Student: An arginine stands out at this site, sitting in a target loop among acidic side chains from the binder. The target is a Sel1 repeat family protein from Corallococcus, and the binder is a nanobody.

Target sequence: MDVPAALRLGHQALSAQNALGATQQFELVLGQDRKNASALMGMGVVNFLRNQQVEALRFLELARAVGNQQARAEASFWMACVRRADRQSKPAQEALRRAVREGWSPPEGNALVDRELQRLSGEGPMFEQLLKEARGRKRAQGRDPQGAGSVSP

Starting nanobody: QVQLVESGGGSVQAGGSLRLSCAASGVTSGIFDMGWFRQAPGKQREFVAAIMFFGFTTYYADSVKGRFTITRDNAKNTMYLQMDSLKPEDTAVYYCNAEEYGPGDDDPDYWGQGTQVTVSS

Predicted structure:
Amino acid sequence: MDVPAALRLGHQALSAQNALGATQQFELVLGQDRKNASALMGMGVVNFLRNQQVEALRFLELARAVGNQQARAEASFWMACVRRADRQSKPAQEALRRAVREGWSPPEGNALVDRELQRLSGEGPMFEQLLKEARGRKRAQGRDPQGAGSVSP
Amino acid sequence: QVQLVESGGGSVQAGGSLRLSCAASGVTSGIFDMGWFRQAPGKQREFVAAIMFFGFTTYYADSVKGRFTITRDNAKNTMYLQMDSLKPEDTAVYYCNAEEYGPGDDDPDYWGQGTQVTVSS
């Protein structure tokens, strides 16, 4: 089995919100590479789409533990999405703040992420401010790659 | 803490069937792949079957393919091994195994105490 191909198929299935297809592909990856951060992250997103909050958070925690800085930041973003969907506004805000602090910025052209960004924006002005900071950080990274200042509410 | 308890073992005539169960406790937040191993007298423990956490991916030893079926029910934290067309060569102690996905370099590995399966000619 070709791990890069299974990851591509899994992400394609996620983009189509095909949780079953994504699960099958990411499980194949984990059968060959138990520490694959991308597959663990994908399983977190699958469980988010299936409204399985406990399992989603557990997979995202694992992705954080084994992944690099970019994976940690992305997992924190999805944790915010899970917490918001579970109507836990304060934990969702804290997770989003962590994602921004860890350098997360929204990818371009990802319809699923775009949908979740709109939902997070709708939670209130603190969420909107954090998302604005995430987008601004992407633009600023080319000018100050060492910048790591704290983010104020 | 994770504990695995096997059940369903026993004696059966060749050609018969048995269904083993492995109930897991202490797994409320963990993600586990599960499997069955067996050990016949005087032999090394050998792999029988495995099932990934969500149950879509399974693996079987060549000696049991087509005769054994592994399944799991995550709502009950229980894994099953349906053993059909049993042969005397299947006589062994069958062990349940679980491997947890952990954050460190080594994933925790848990074993049950085993259940005896005896297949008579």

How do they meet?

Tutor: That is target Arg34, numbering each chain sequentially rather than by an antibody scheme. It forms salt bridges with the binder's Asp33 in CDR1 and Glu99 and Asp107 in CDR3. CDR2 gathers around Glu27 on a target helix, while CDR1 also reaches target Arg58 and Phe59. Every structure and binding effect we discuss is computed rather than measured.

Student: The first trial is Gly30Ile, in CDR1. Is it an upgrade?

Tutor: Yes, a predicted upgrade, and it becomes the current lead. The glycine only grazes target Arg58, the isoleucine finds no lasting partner, and neighboring binder Ser29 loses its backbone hydrogen bond to Arg58. The contacts don't explain the gain.

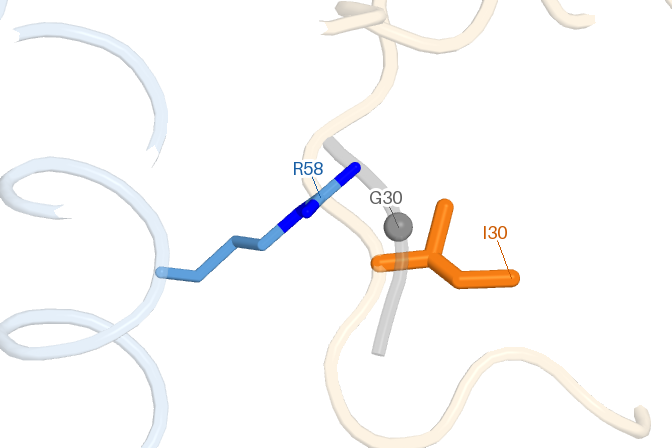
Gly30Ile near target Arg58, with the old side chain in gray, the new one in orange and target residues in blue. In every panel, a dashed line is a polar contact in that particular model; the description keeps to bonds found in a majority of the models.

Student: Does Ser29Tyr, next door, sacrifice binding strength?

Tutor: No, predicted strength improves, and the mutation is kept. In the current lead, serine merely brushes target Val54 and Arg58. Tyrosine rests against Val54 and restores the backbone hydrogen bond to Arg58, while binder Tyr101 gains a hydrogen bond to target Arg34. The ring may steady CDR1 by covering a nonpolar spot that serine is too small to use.

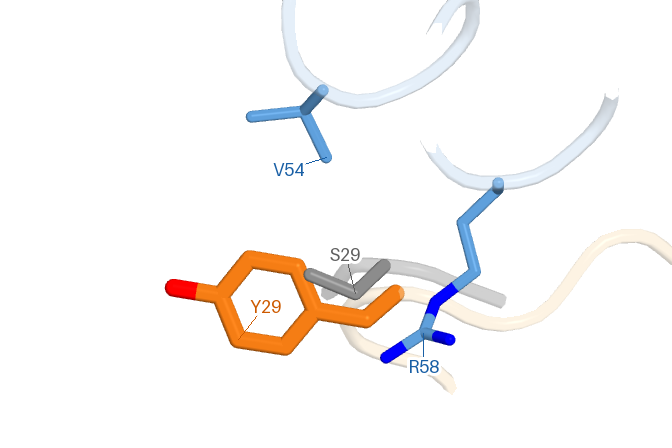
Ser29Tyr with target Val54 and Arg58.

Student: What happens to binding in the Asp107Tyr variant?

Tutor: It is predicted to go down sharply. This CDR3 aspartate forms salt bridges with target Arg34 and Lys35, whereas tyrosine just lies against Arg34. Binder Asp105 picks up a bridge to Lys35, but the binder's Glu99 loses its bridge to Arg34 and Gly102 its backbone hydrogen bond to Lys35. Negative charge here probably organizes CDR3 against the basic loop, so aspartate stays.

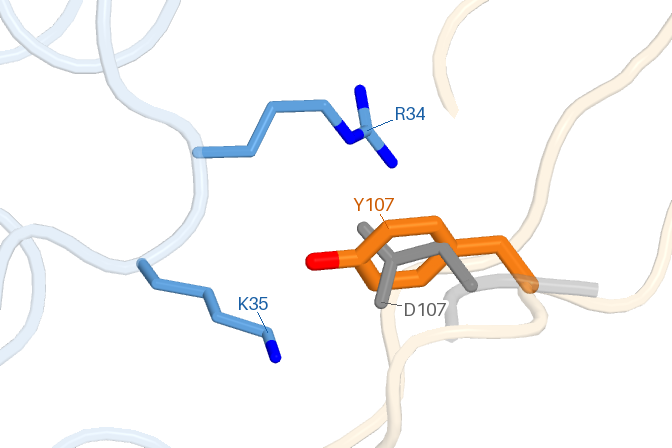
Asp107Tyr with target Arg34 and Lys35.

Student: Does Asp33Glu, in CDR1, leave binding unchanged?

Tutor: No, predicted binding falls a long way. Aspartate pairs with target Arg34, but with glutamate the nanobody has no reliable placement on the target. Since the charge is the same, the likely trouble is the extra methylene group, which may push the carboxylate out of position.

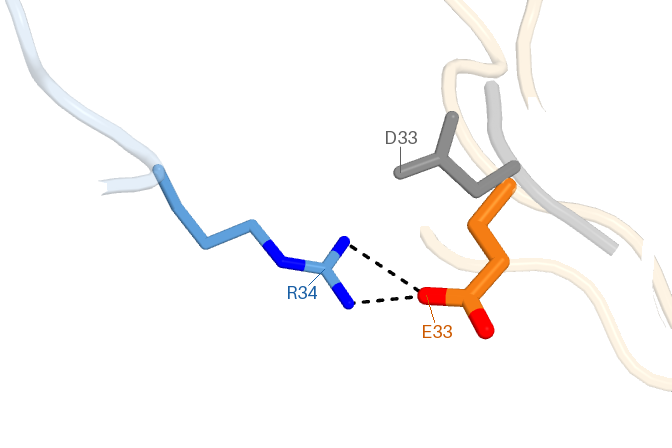
Asp33Glu with target Arg34.

Student: Could Phe53Tyr boost the binder's affinity for the target?

Tutor: Yes, it is expected to boost binding, and it joins the current lead. This CDR2 phenylalanine makes only glancing contact with target Glu27 and Phe59. Tyrosine keeps the ring and hydrogen-bonds to Glu55 on a target helix. The added hydroxyl seems to give an underused side chain a polar partner.

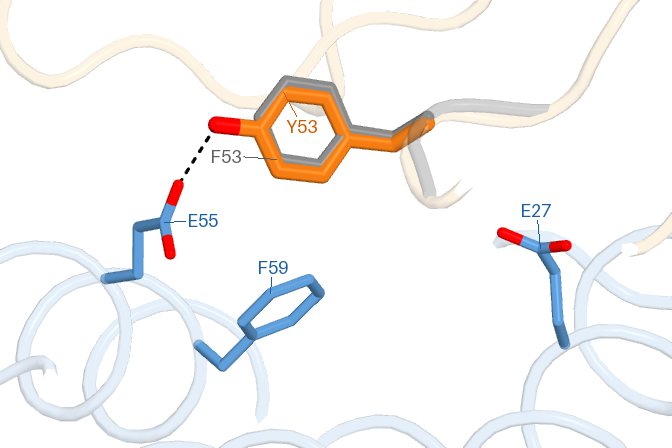
Phe53Tyr with target Glu27, Glu55 and Phe59.

Student: Is Phe56Thr, also in CDR2, an upgrade?

Tutor: No, more of a sidegrade in the predictions, so phenylalanine stays. Its ring covers target Leu20, Thr23 and Gln24. Threonine retains the Gln24 contact and the backbone hydrogen bond to target Glu27, and adds a side-chain bond to Glu27. Binder Tyr53 gains a backbone bond to that glutamate as binder Thr57 loses a hydrogen bond to it. The polar gains may offset the lost packing.

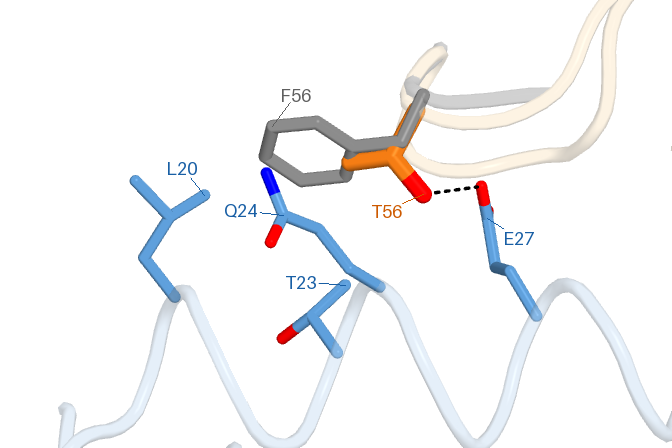
Phe56Thr with target Leu20, Thr23, Gln24 and Glu27.

Student: Does Tyr101Trp, in CDR3, sacrifice binding strength?

Tutor: Yes, a great deal of predicted strength is sacrificed. Tyrosine sits against target Arg34 and Leu62, with a backbone hydrogen bond to Arg58. Tryptophan keeps all that and also reaches target Leu30, Leu40 and Phe59. However, binder Glu99 loses its packing and backbone bond with Arg34, and binder Thr57 loses a hydrogen bond to target Glu27. The larger ring may win its contacts by displacing more useful ones.

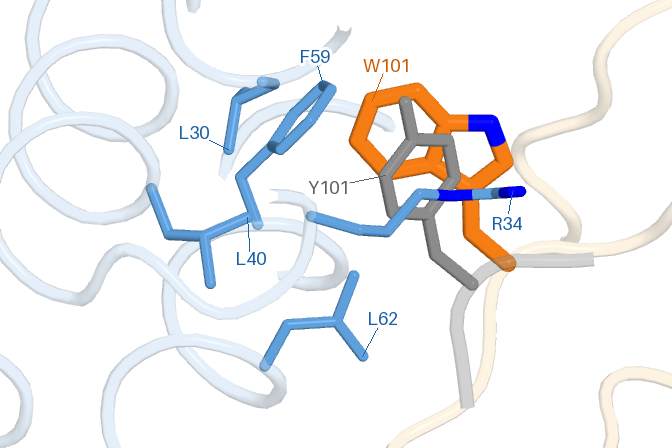
Tyr101Trp with target Leu30, Arg34, Leu40, Phe59 and Leu62.

Student: What happens to binding with Phe56Lys?

Tutor: It is expected to drop steeply. Phenylalanine lies along target Leu20, Thr23 and Gln24, while the lysine variant yields no trustworthy complex to inspect. Threonine is tolerated, so losing the ring can hardly be the whole reason. A long, charged chain may suit this partly nonpolar patch poorly, even with target Glu27 nearby.

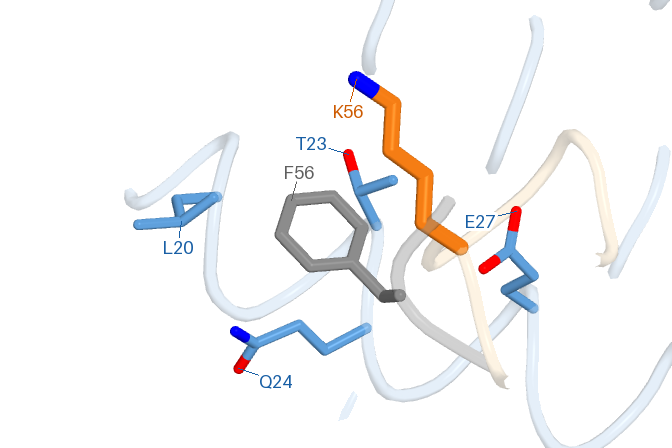
Phe56Lys laid onto the earlier design's pose, with target Leu20, Thr23, Gln24 and Glu27.

Student: Does Phe54Pro, in the binder's CDR2, leave binding unchanged?

Tutor: No, computed binding goes far down. Phenylalanine nestles against target Thr23, Met43 and Phe59, and its backbone hydrogen-bonds to Glu27. With proline, the docking becomes uncertain. Proline has little reach, restricts the backbone and lacks an amide hydrogen, so it could spoil both the packing and the bond.

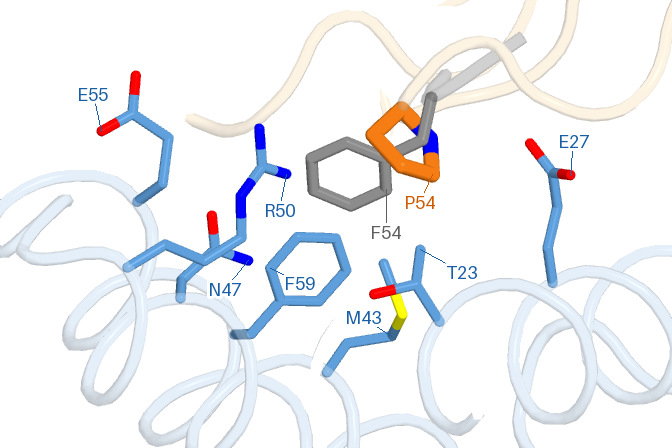
Phe54Pro with target residues including Thr23, Glu27, Met43 and Phe59.

Student: Could Gly102Trp strengthen the hold on the target?

Tutor: No, predicted binding stays about level, and glycine is retained. Either residue at this CDR3 position makes a backbone hydrogen bond to target Lys35, and the indole adds no steady contact. There appears to be room for bulk but no reward for it.

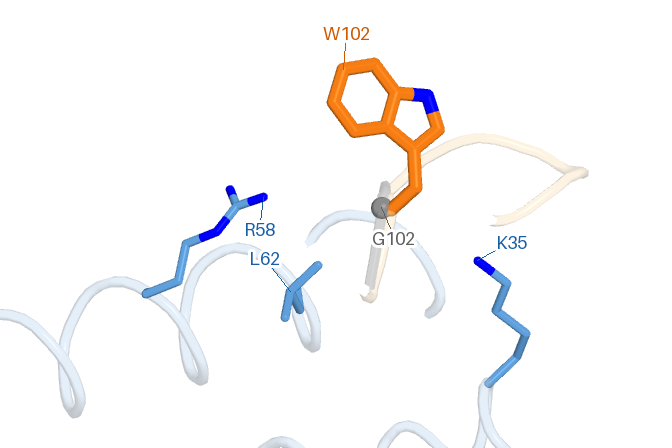
Gly102Trp with target Lys35, Arg58 and Leu62.

Student: Is Tyr101Asp an upgrade?

Tutor: No, a large predicted downgrade, with no dependable bound arrangement. An acid near target Arg34 might look attractive, but tyrosine provides a broad surface against both that arginine and target Leu62. Aspartate probably cannot replace it, and it adds charge to an already acidic CDR3. Taken with tryptophan, this suggests a space suited to tyrosine's size.

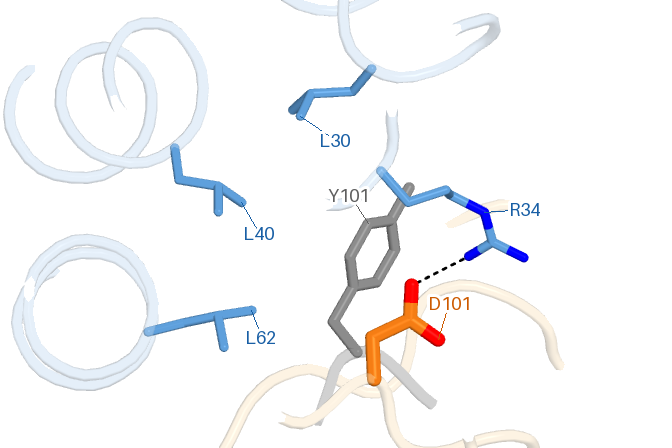
Tyr101Asp with target Leu30, Arg34, Leu40 and Leu62.

Student: Does Tyr29Arg sacrifice binding strength?

Tutor: Yes, the modelled loss is large. Tyrosine's packing against target Val54 and backbone bond to Arg58 give way to a faint touch on Arg58. Binder Ile30 now meets target Arg58, Phe59 and Leu62, but binder Ile31 comes off Arg58 and Phe59, and binder Phe54 also leaves Phe59. A positive charge near Arg58, without the ring's support, may rearrange CDR1.

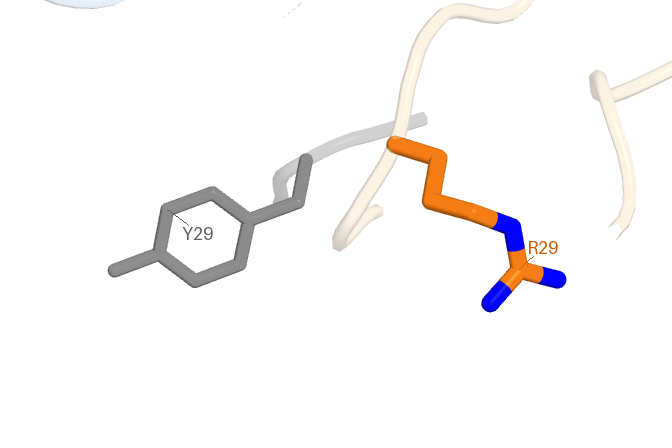
Tyr29Arg, with the old binder laid onto the new pose and no target residue near enough to draw.

Student: What happens to binding in the Phe54Tyr variant?

Tutor: It is predicted to go down a great deal, and no convincing complex emerges. Phenylalanine's contacts with target Thr23, Met43 and Phe59 are largely nonpolar, so an added hydroxyl may be crowded or poorly satisfied there. The same substitution is favored at binder position 53, where the hydroxyl finds a partner.

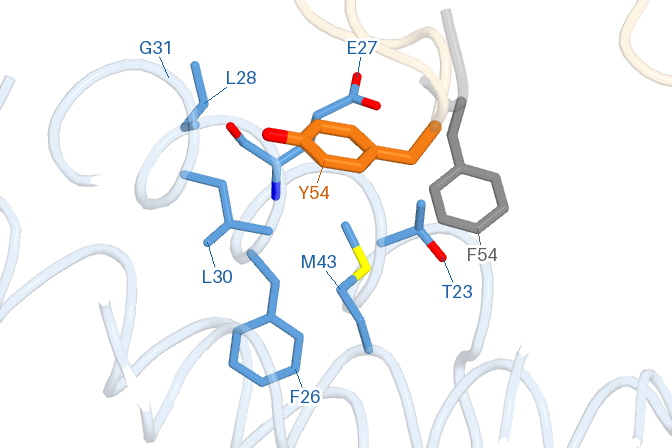
Phe54Tyr laid onto the earlier design's pose, with target residues including Thr23, Phe26, Glu27 and Met43.

Student: Does Phe54Val leave binding unchanged?

Tutor: No, predicted binding is much weaker. Valine keeps contact with target Phe59 but trades Thr23 and Met43 for Glu27 and Leu30, and the nanobody shifts. The binder's Ile31 and Tyr53 gain some packing, while its Met52 loses hold of target Glu27, Leu30 and Gly31. Valine is nonpolar but seems too short to fill the space from the original position.

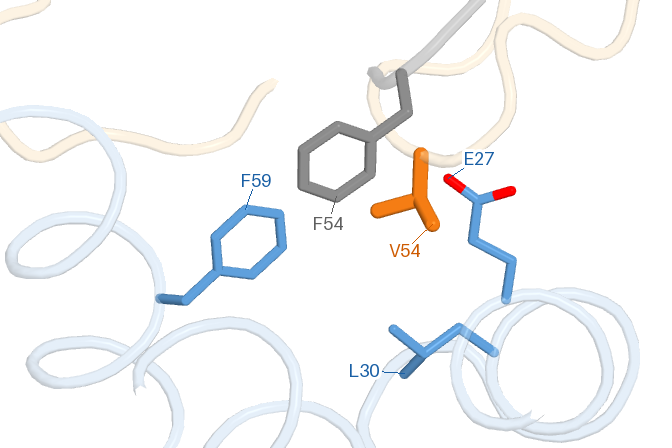
Phe54Val, with the old binder laid onto the new pose, beside target Glu27, Leu30 and Phe59.

Student: Could Phe54His boost affinity?

Tutor: No, it is predicted to reduce binding severely. Histidine keeps target Thr23, Met43 and the backbone bond to Glu27, and adds a hydrogen bond to Asn47, but loses Phe59. Despite some new packing elsewhere, binder Tyr29 leaves target Val54, binder Glu99 loses its backbone bond to Arg34, and binder Glu100 loses the salt bridge it makes with target Arg58 in the current lead. A polar ring appears to be a poor substitute for a hydrophobic one here.

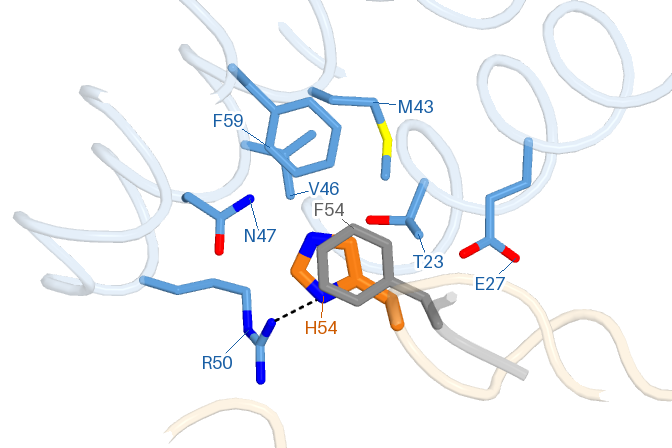
Phe54His with target residues including Thr23, Met43, Asn47 and Phe59.

Student: Is Ile31Leu, in CDR1, an upgrade?

Tutor: No, a predicted downgrade. Both isomers lean on target Arg58 and Phe59, and leucine also reaches Glu55. Binder Tyr53 gains contact with Phe59, but binder Phe54 exchanges Phe59 for target Glu27 and Val46, and binder Glu100 loses its bridge to Arg58. Moving the side chain's branch point may unsettle how its neighbors fit.

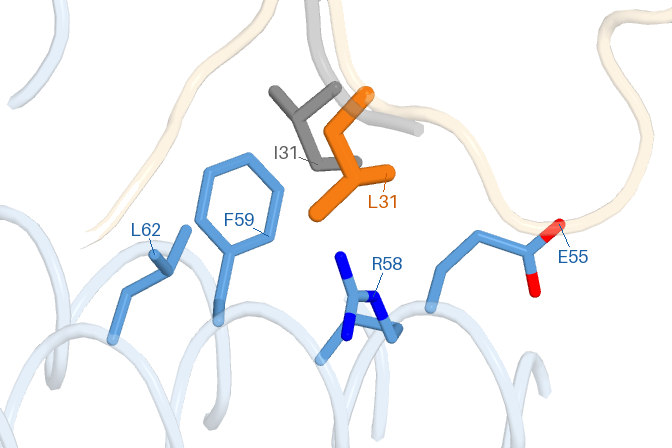
Ile31Leu with target Glu55, Arg58, Phe59 and Leu62.

Student: Does Phe54Leu sacrifice binding strength?

Tutor: No, predicted strength is roughly preserved, though the current lead keeps phenylalanine. Leucine holds target Thr23, Met43 and the backbone bond to Glu27, touching Arg50 in place of Phe59. Binder Tyr53 picks up Phe59 and binder Tyr101 reaches target Leu40, while the bridge from binder Glu100 to Arg58 goes. This position seems to need nonpolar bulk with enough reach more than aromaticity.

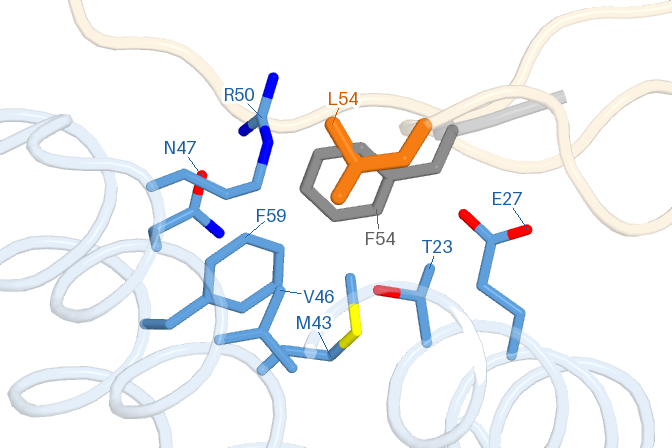
Phe54Leu with target residues including Thr23, Met43, Arg50 and Phe59.

Student: What happens to binding with Met52Asn?

Tutor: It is expected to fall heavily. This CDR2 methionine stretches across target Glu27, Leu30 and Gly31, whereas the asparagine variant cannot be placed with confidence. Glycine leaves a shallow spot on a helix that a flexible, nonpolar chain can cover, and asparagine is probably too short and polar for that.

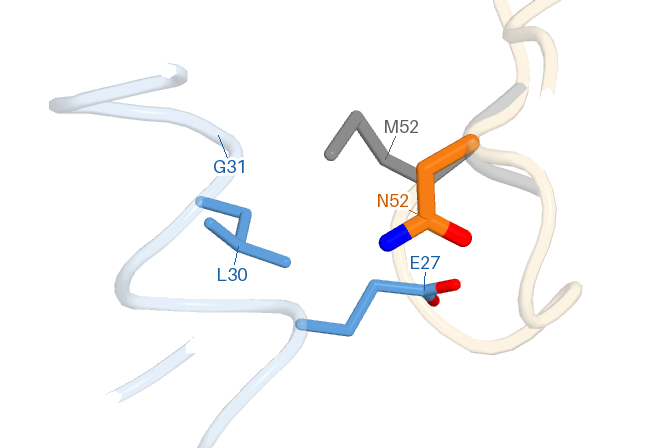
Met52Asn laid onto the earlier design's pose, with target Glu27, Leu30 and Gly31.

Student: Which design comes out best overall?

Tutor: The one carrying Ser29Tyr + Gly30Ile + Phe53Tyr. It is predicted to bind far better than the starting nanobody, and its interface is modelled with confidence.

Final sequence: QVQLVESGGGSVQAGGSLRLSCAASGVTYIIFDMGWFRQAPGKQREFVAAIMYFGFTTYYADSVKGRFTITRDNAKNTMYLQMDSLKPEDTAVYYCNAEEYGPGDDDPDYWGQGTQVTVSS

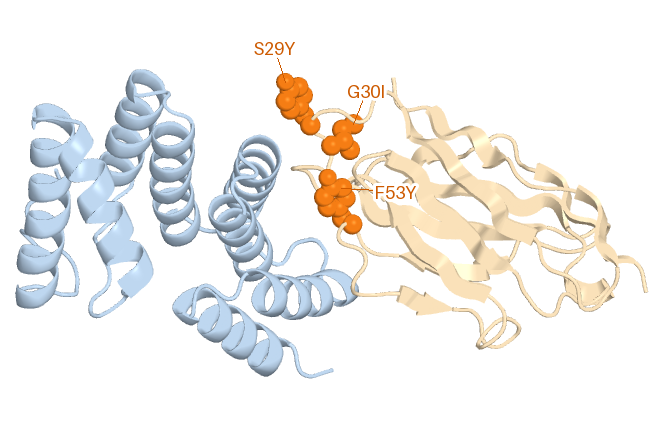
The whole final complex, with the target in pale blue, the binder in pale orange and side chains that differ from the start as orange spheres.

Student: So what does this target want from a binder?

Tutor: The predictions favor well-placed acids facing the target's Arg34 and Lys35 loop, namely binder Asp33, Glu99 and Asp107, with Tyr101 lying between target Arg34 and Leu62.

Along the helices, they favor a CDR2 backbone that hydrogen-bonds to target Glu27, methionine at binder position 52, and a sizeable nonpolar residue, phenylalanine or leucine, at 54. Binder Tyr53 offers a hydroxyl to target Glu55, binder Tyr29 covers target Val54, and binder Ile31 fits against target Arg58 and Phe59. Isoleucine is preferred to glycine at binder position 30 for reasons the contacts leave open. There is some freedom at 56, which accepts threonine, and at 102, which accepts tryptophan.

The predictions disfavor lengthening the binder's acid at 33 or removing the one at 107, positive charge at 29 or 56, a short polar residue at 52, and polar groups, short chains or proline at 54. They also disfavor leucine at 31 and either tryptophan or aspartate at 101. A side chain that touches more of this target can still lower predicted binding when its neighbors lose their own contacts.